Scientist: Which surface of the target does the binder cover? The target is a Zn-ribbon domain-containing OB-fold protein: MNEKEGSDRELLEITSGEAEHVYYWHCGHYVSKFLLGLRDKKTILGIKCSRCGRVYVPPREVCGRCFATMNEWVDLGTEGTIYAFTVVKLPYIDPNTGKPIKVPRTDIYVKLEGADTCLMHWLDETDEKKISVGAKVRAVFKEHRRGTIHDIECFTQI

The starting binder is a nanobody: QVQLQESGGGLVQPGGSLRLSCAASGFTFRDYLMSWVRQAPGEGREWVSSIIVDTGIAYYADSVKGRFTIARDNVKNTLYLLMDSLKSDDTAVYYCARGDDIGDYDSWGQGTQVTVSS

Predicted starting complex, target first:
Amino acid sequence: MNEKEGSDRELLEITSGEAEHVYYWHCGHYVSKFLLGLRDKKTILGIKCSRCGRVYVPPREVCGRCFATMNEWVDLGTEGTIYAFTVVKLPYIDPNTGKPIKVPRTDIYVKLEGADTCLMHWLDETDEKKISVGAKVRAVFKEHRRGTIHDIECFTQI
Amino acid sequence: QVQLQESGGGLVQPGGSLRLSCAASGFTFRDYLMSWVRQAPGEGREWVSSIIVDTGIAYYADSVKGRFTIARDNVKNTLYLLMDSLKSDDTAVYYCARGDDIGDYDSWGQGTQVTVSS
Repeated sequence: MNEKEGSDRELLEITSGEAEHVYYWHCGHYVSKFLLGLRDKKTILGIKCSRCGRVYVPPREVCGRCFATMNEWVDLGTEGTIYAFTVVKLPYIDPNTGKPIKVPRTDIYVKLEGADTCLMHWLDETDEKKISVGAKVRAVFKEHRRGTIHDIECFTQI
Repeated sequence: QVQLQESGGGLVQPGGSLRLSCAASGFTFRDYLMSWVRQAPGEGREWVSSIIVDTGIAYYADSVKGRFTIARDNVKNTLYLLMDSLKSDDTAVYYCARGDDIGDYDSWGQGTQVTVSS
């Protein structure tokens, strides 16, 4: 996760019943709307540049190509293709929990239909022989969602 | 000002090895995904490999898996591509690129030529 986005800290902002345990330092409407889309609608929202048409996920406040302010939301749904993957076999310390990640874990970049960028997440398959770049995938949402990126439990091949 | 400078290209025989370097400056290196992208004569750009600088997690195109290794040195702010078992199909200009995601790059180096021929 890129520190420039501040997304890990922003994910802690959207906890209604547990607000006392979470400190909100984020000032971004964009990340909040994205996470509420996951929680409330089980859908992945992107944002489209009005100047060049480039569609970003996760959403950005400013277009990275033309620096236009972003304001056109797009419902990208839940399906895409594997753009790149790696099966992580050596644990590292997860900066969000302070604990080693569980391995093996498959990290993917998913190119969602209608998006020009990728979303990084997990795949439910860890056998490299069963994973192909270009395979179709769909987000699998948790039943109990808290307004974080982990409201998507993983992607699964379809 | 973002600066990326590649080096280490050259002429090599099939089966040979090269190490490419990309010196990075003007930004917080560990905050980014860094990539190698290549362009063969008469072709479009082809993604080769990316690394999440902070964690070291690496991704490879199928055409280079098992032969190329991407690495970085966070002290020297330098990206590397270790290329083994080179084939004529690897002949290209290799570019270092910075971005937030694979395929979404905002800065590029000038490139370094790799030529694989007998």

Colleague: It covers a patch of strands and neighbouring loops. Its CDR2 loop lies along the target's Ala84 to Tyr92, while CDR3 reaches Tyr83, Tyr109 and Thr117. Numbering is sequential along each chain, without an antibody scheme. All structures and outcomes here are computed, not measured.

Scientist: How would you characterise the impact of the binder swap I57F on the bound state?

Colleague: It is predicted to be greatly destabilised. Ile57 in CDR2 rests against the target's Val88 and Tyr92, and with phenylalanine no reliable complex emerges. Both are hydrophobic, so the ring's size or shape is probably the problem.

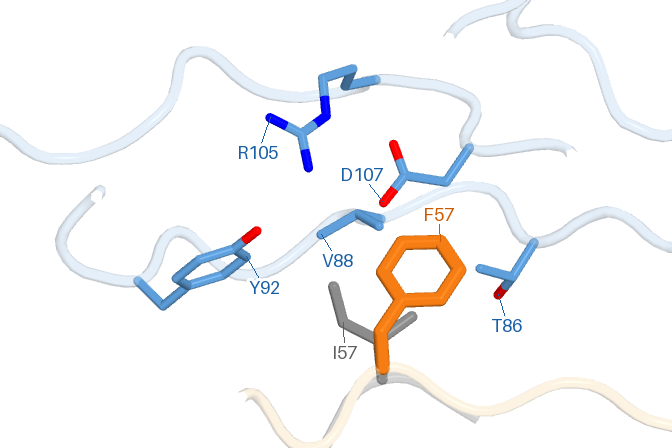
I57F is overlaid on the earlier pose, with the old side chain gray, the new one orange and target residues, including Val88 and Tyr92, blue. Throughout, dashed lines are the polar contacts of just the one model drawn; the discussion ignores those that don't recur across predictions.

Scientist: What is your verdict on D100W: a help, a hindrance or neither?

Colleague: A predicted help, and this candidate becomes the baseline. Asp100 in CDR3 only grazes the target's Arg60, and tryptophan finds no lasting partner, so the contacts don't explain the gain.

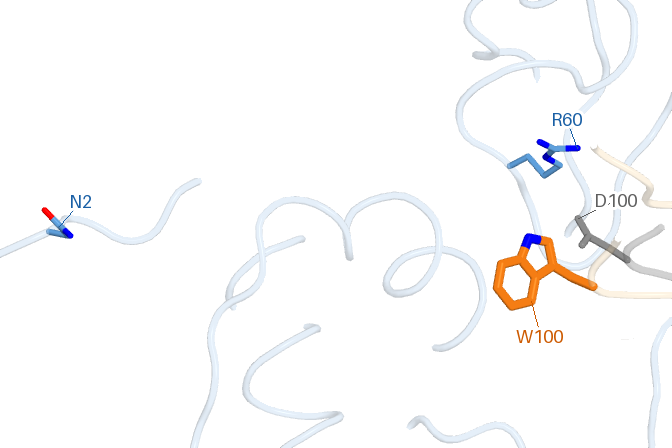
D100W is shown with target Asn2 and Arg60.

Scientist: Is the interaction likely to be reinforced by L33K/D101T?

Colleague: No, it is predicted to be severely undermined. Leu33 in CDR1 brushes the target's Tyr109, while the binder's Asp101 lies against Tyr109 and Cys118. The candidate has no dependable placement. A partly buried lysine charge or threonine's branching could be responsible, but their effects can't be separated.

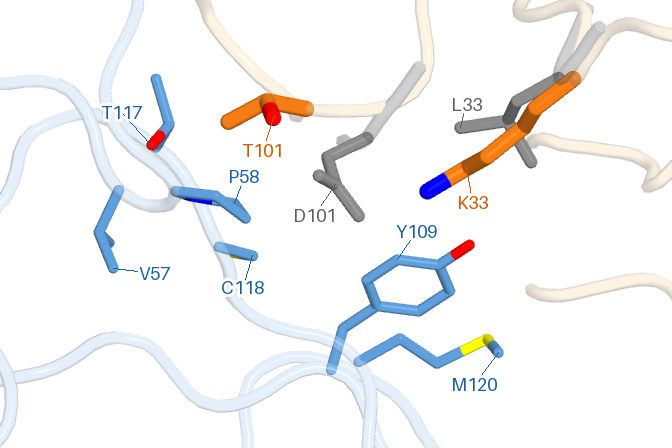
L33K/D101T is overlaid on the earlier pose near target Tyr109 and Cys118.

Scientist: If the binder carried D104Y, would binding get stronger?

Colleague: No, it is expected to weaken sharply. In the baseline, Asp104 sits against the target's Tyr56 and Thr117 and forms a salt bridge with Arg60. Bulky, neutral tyrosine cannot keep that charge pairing, which may be why no convincing complex appears.

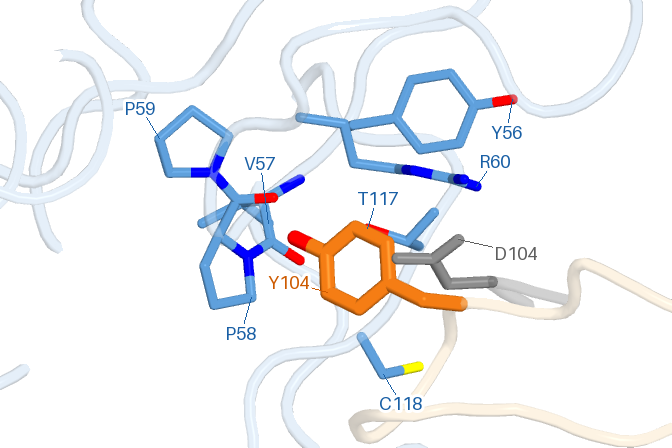
D104Y is overlaid on the earlier pose near target Tyr56, Arg60 and Thr117.

Scientist: How does Y105F stack up against the baseline?

Colleague: Behind it in predicted binding. The binder's Tyr105 skims the target's Arg60 and Gly64, whereas phenylalanine keeps no consistent contact. The hydroxyl may contribute, though such faint contacts are thin evidence.

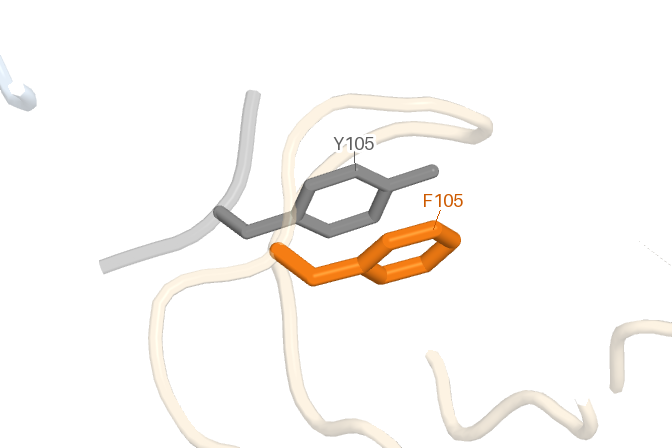
Y105F is shown with no target residue close enough to draw.

Scientist: What does W100F/D101Q do to the bound state?

Colleague: It stabilises the modelled complex, and both swaps are carried forward. Phe100 meets the target's Val22 and His26, where tryptophan had no regular partner. Gln101 keeps aspartate's contacts with target Tyr109 and Cys118, adds Pro58, and hydrogen-bonds to Tyr23 and the Met120 backbone. Glutamine is longer and can donate hydrogen bonds, which plausibly suits this site, but neither swap can be credited alone.

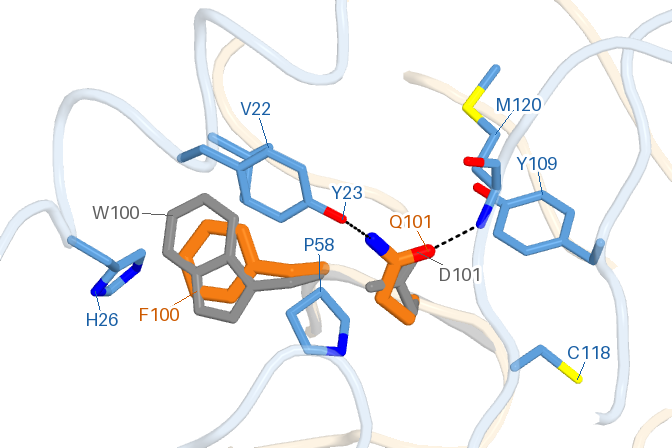
W100F/D101Q is shown with target Val22, Tyr23, His26, Pro58, Tyr109 and Met120.

Scientist: Is I102N a help, a hindrance or neither?

Colleague: A major hindrance, by prediction. The binder's Ile102 nestles against the target's Tyr83, Tyr109 and Cys118, and its backbone hydrogen-bonds to that of Cys118. With asparagine, the binder's position becomes uncertain. A polar amide is probably a poor match for this largely aromatic patch.

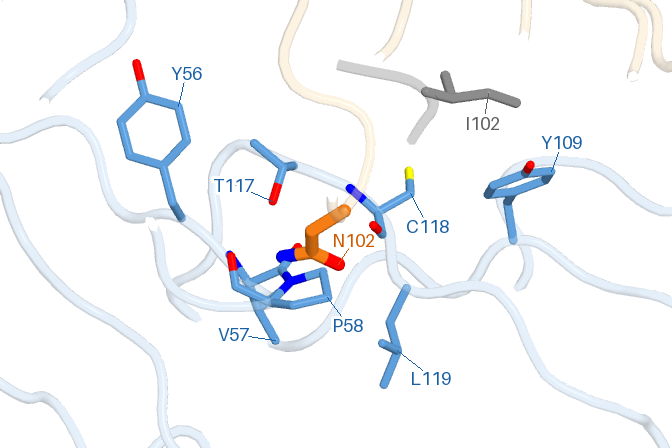
I102N is overlaid on the earlier pose near target Tyr109 and Cys118.

Scientist: Is D31Y likely to reinforce the interaction?

Colleague: No, the computed interaction is badly undermined. Asp31 in CDR1 just reaches the target's Val22, and tyrosine just reaches His26 instead. The binder also shifts, and its Gln101 loses both the contact with target Tyr109 and the hydrogen bond to Met120. The cost seems to arise away from the swap itself.

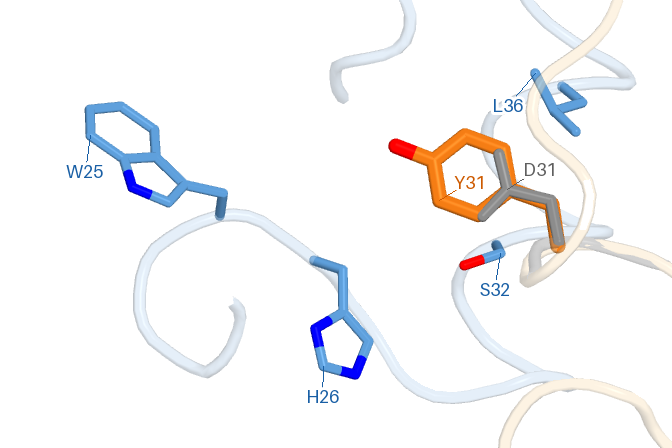
D31Y is shown near target Trp25 and His26, with the old binder overlaid on the new pose.

Scientist: Would binding get stronger with G103L?

Colleague: Yes, predicted binding strengthens, making this the new baseline. Gly103 in CDR3 offers a backbone hydrogen bond to the target's Arg54. Leucine keeps it and adds packing against Tyr83, Lys111 and Cys118. It appears to fill space that glycine leaves empty, outweighing a lost contact between binder Leu33 and target Tyr109.

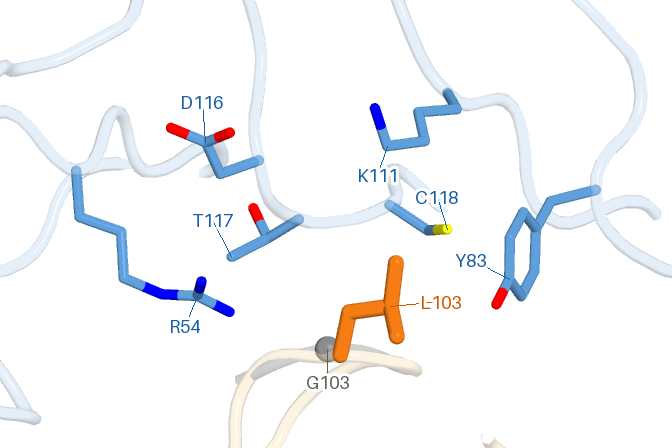
G103L is shown with target Arg54, Tyr83, Lys111 and Cys118.

Scientist: How does I102W compare with that baseline?

Colleague: Far behind it in the predictions. Isoleucine's fit against the target's Tyr83, Tyr109 and Cys118 gives way to no trustworthy arrangement. Tryptophan is presumably too large. Together with asparagine's result, this suggests that the site selects for shape as well as hydrophobicity.

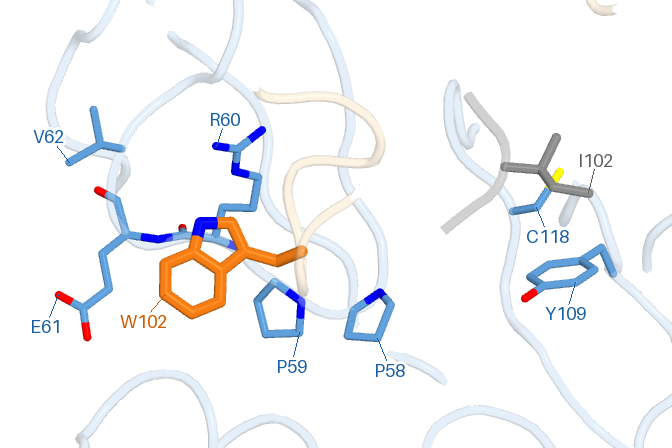
I102W is overlaid on the earlier pose near target Pro58, Tyr109 and Cys118.

Scientist: How would you describe the effect of R30S/F100D on the bound state?

Colleague: Its predicted stability is essentially unaltered, so the baseline stays. In this baseline, neither Arg30 nor Phe100 holds a persistent target contact, and nor do their replacements. The binder's Ile57 picks up target Tyr92, with no clear net benefit. Phenylalanine's earlier contacts therefore look dispensable, though the swaps could offset each other.

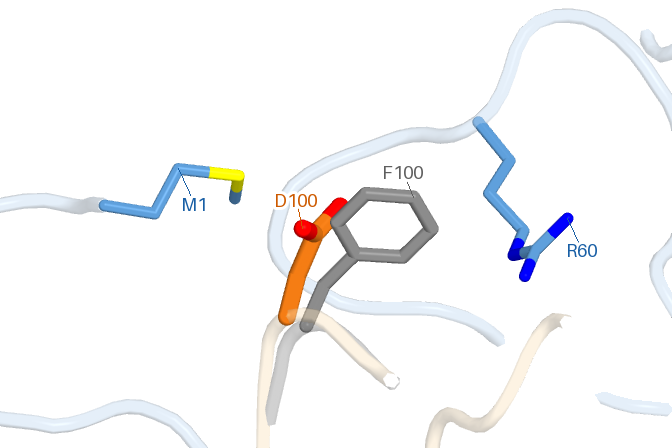
F100D is shown with target Met1 and Arg60.

Scientist: Would you call R30G/Q101N a help, a hindrance or neither?

Colleague: A large predicted hindrance, with no well-defined complex. The binder's Arg30 has no regular partner, but its Gln101 lies against the target's Pro58, Tyr109 and Cys118. Asparagine, one carbon shorter, may not reach as well, although glycine could also loosen CDR1.

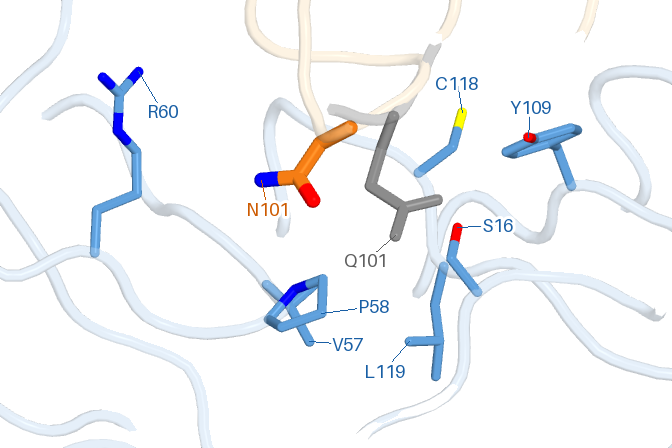
Q101N is overlaid on the earlier pose near target Pro58, Tyr109 and Cys118.

Scientist: Should I expect I102T/Y105R to reinforce the interaction?

Colleague: No, expect it to be heavily undermined. The candidate cannot be placed with confidence. Threonine is smaller and more polar than isoleucine, so it probably covers the target's Tyr83, Tyr109 and Cys118 less well. Arginine may also bring positive charge near target Arg60, which Tyr105 lightly touches. Either swap could do the damage.

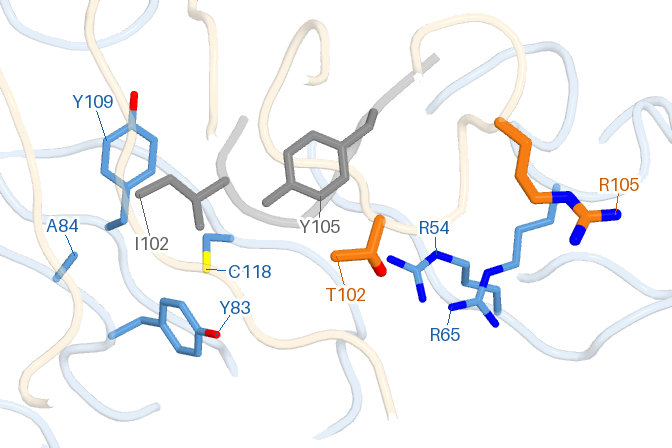
I102T/Y105R is overlaid on the earlier pose near target Arg65, Tyr83, Tyr109 and Cys118.

Scientist: If the binder carried R30L/L33I, would it bind more strongly?

Colleague: No, modelled binding weakens instead. Position 30 still has no stable contact. Ile33 presses on the target's Tyr109, which leucine only brushes, but binder Gln101 loses Tyr109 and Cys118, and binder Ile102 loses its packing against Cys118. The CDR1 contact may come at CDR3's expense.

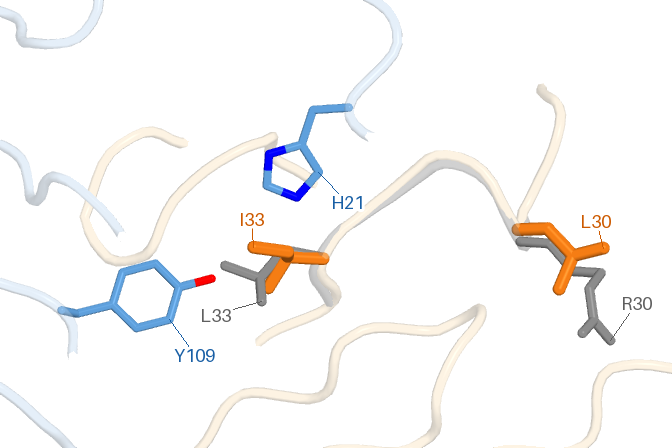
R30L/L33I is shown with target His21 and Tyr109.

Scientist: Where does Y59L/D104A stand against the baseline?

Colleague: Far behind on predicted binding, with no credible bound arrangement. Tyr59 in CDR2 spans the target's Ala84, Phe85, Thr86, Asp107 and Tyr109, a surface that leucine is unlikely to cover. Alanine also removes the charge that binder Asp104 pairs with target Arg60. Both losses could matter, in unknown proportions.

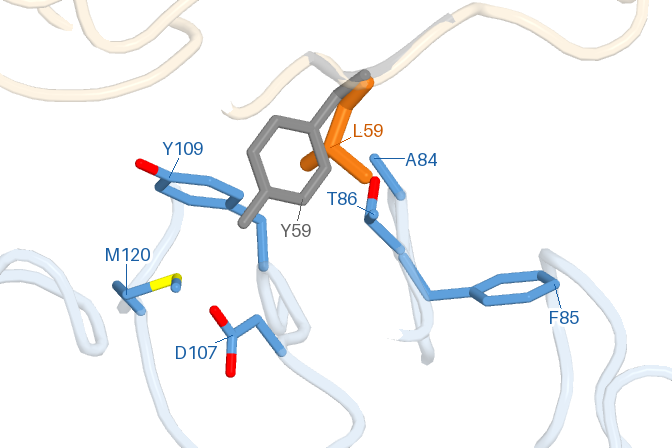
Y59L is overlaid on the earlier pose near target Ala84, Phe85, Thr86, Asp107 and Tyr109.

Scientist: Which candidate is best overall?

Colleague: The one carrying D100F/D101Q/G103L relative to the start, which it far surpasses in predicted binding. Its interface is modelled with confidence, and its sequence is: QVQLQESGGGLVQPGGSLRLSCAASGFTFRDYLMSWVRQAPGEGREWVSSIIVDTGIAYYADSVKGRFTIARDNVKNTLYLLMDSLKSDDTAVYYCARGFQILDYDSWGQGTQVTVSS

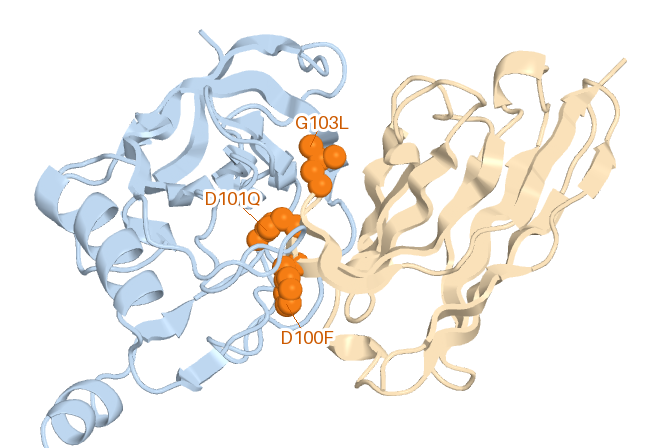
The whole final complex shows the target in pale blue, the binder in pale orange and the D100F/D101Q/G103L side chains as orange spheres.

Scientist: So what does this target want from a binder?

Colleague: The predictions favor a CDR3 fitted closely around the target's Tyr83, Tyr109 and Cys118. That means glutamine's reach at binder position 101, isoleucine's compact hydrophobic shape at 102, leucine at 103, and aspartate at 104 facing target Arg60. In CDR2, they favor keeping Ile57 against target Val88, the Ala58 backbone hydrogen bond to target Thr86, and Tyr59's broad ring across the strands. The cases for Gln101 and Tyr59 rest on contacts and paired swaps.

Binder position 100 looks more tolerant, while 105 does better as tyrosine than as phenylalanine. The predictions argue against aromatic bulk at 31, 57, 102 or 104, polar side chains at 102, and CDR1 changes that cost CDR3 its contacts.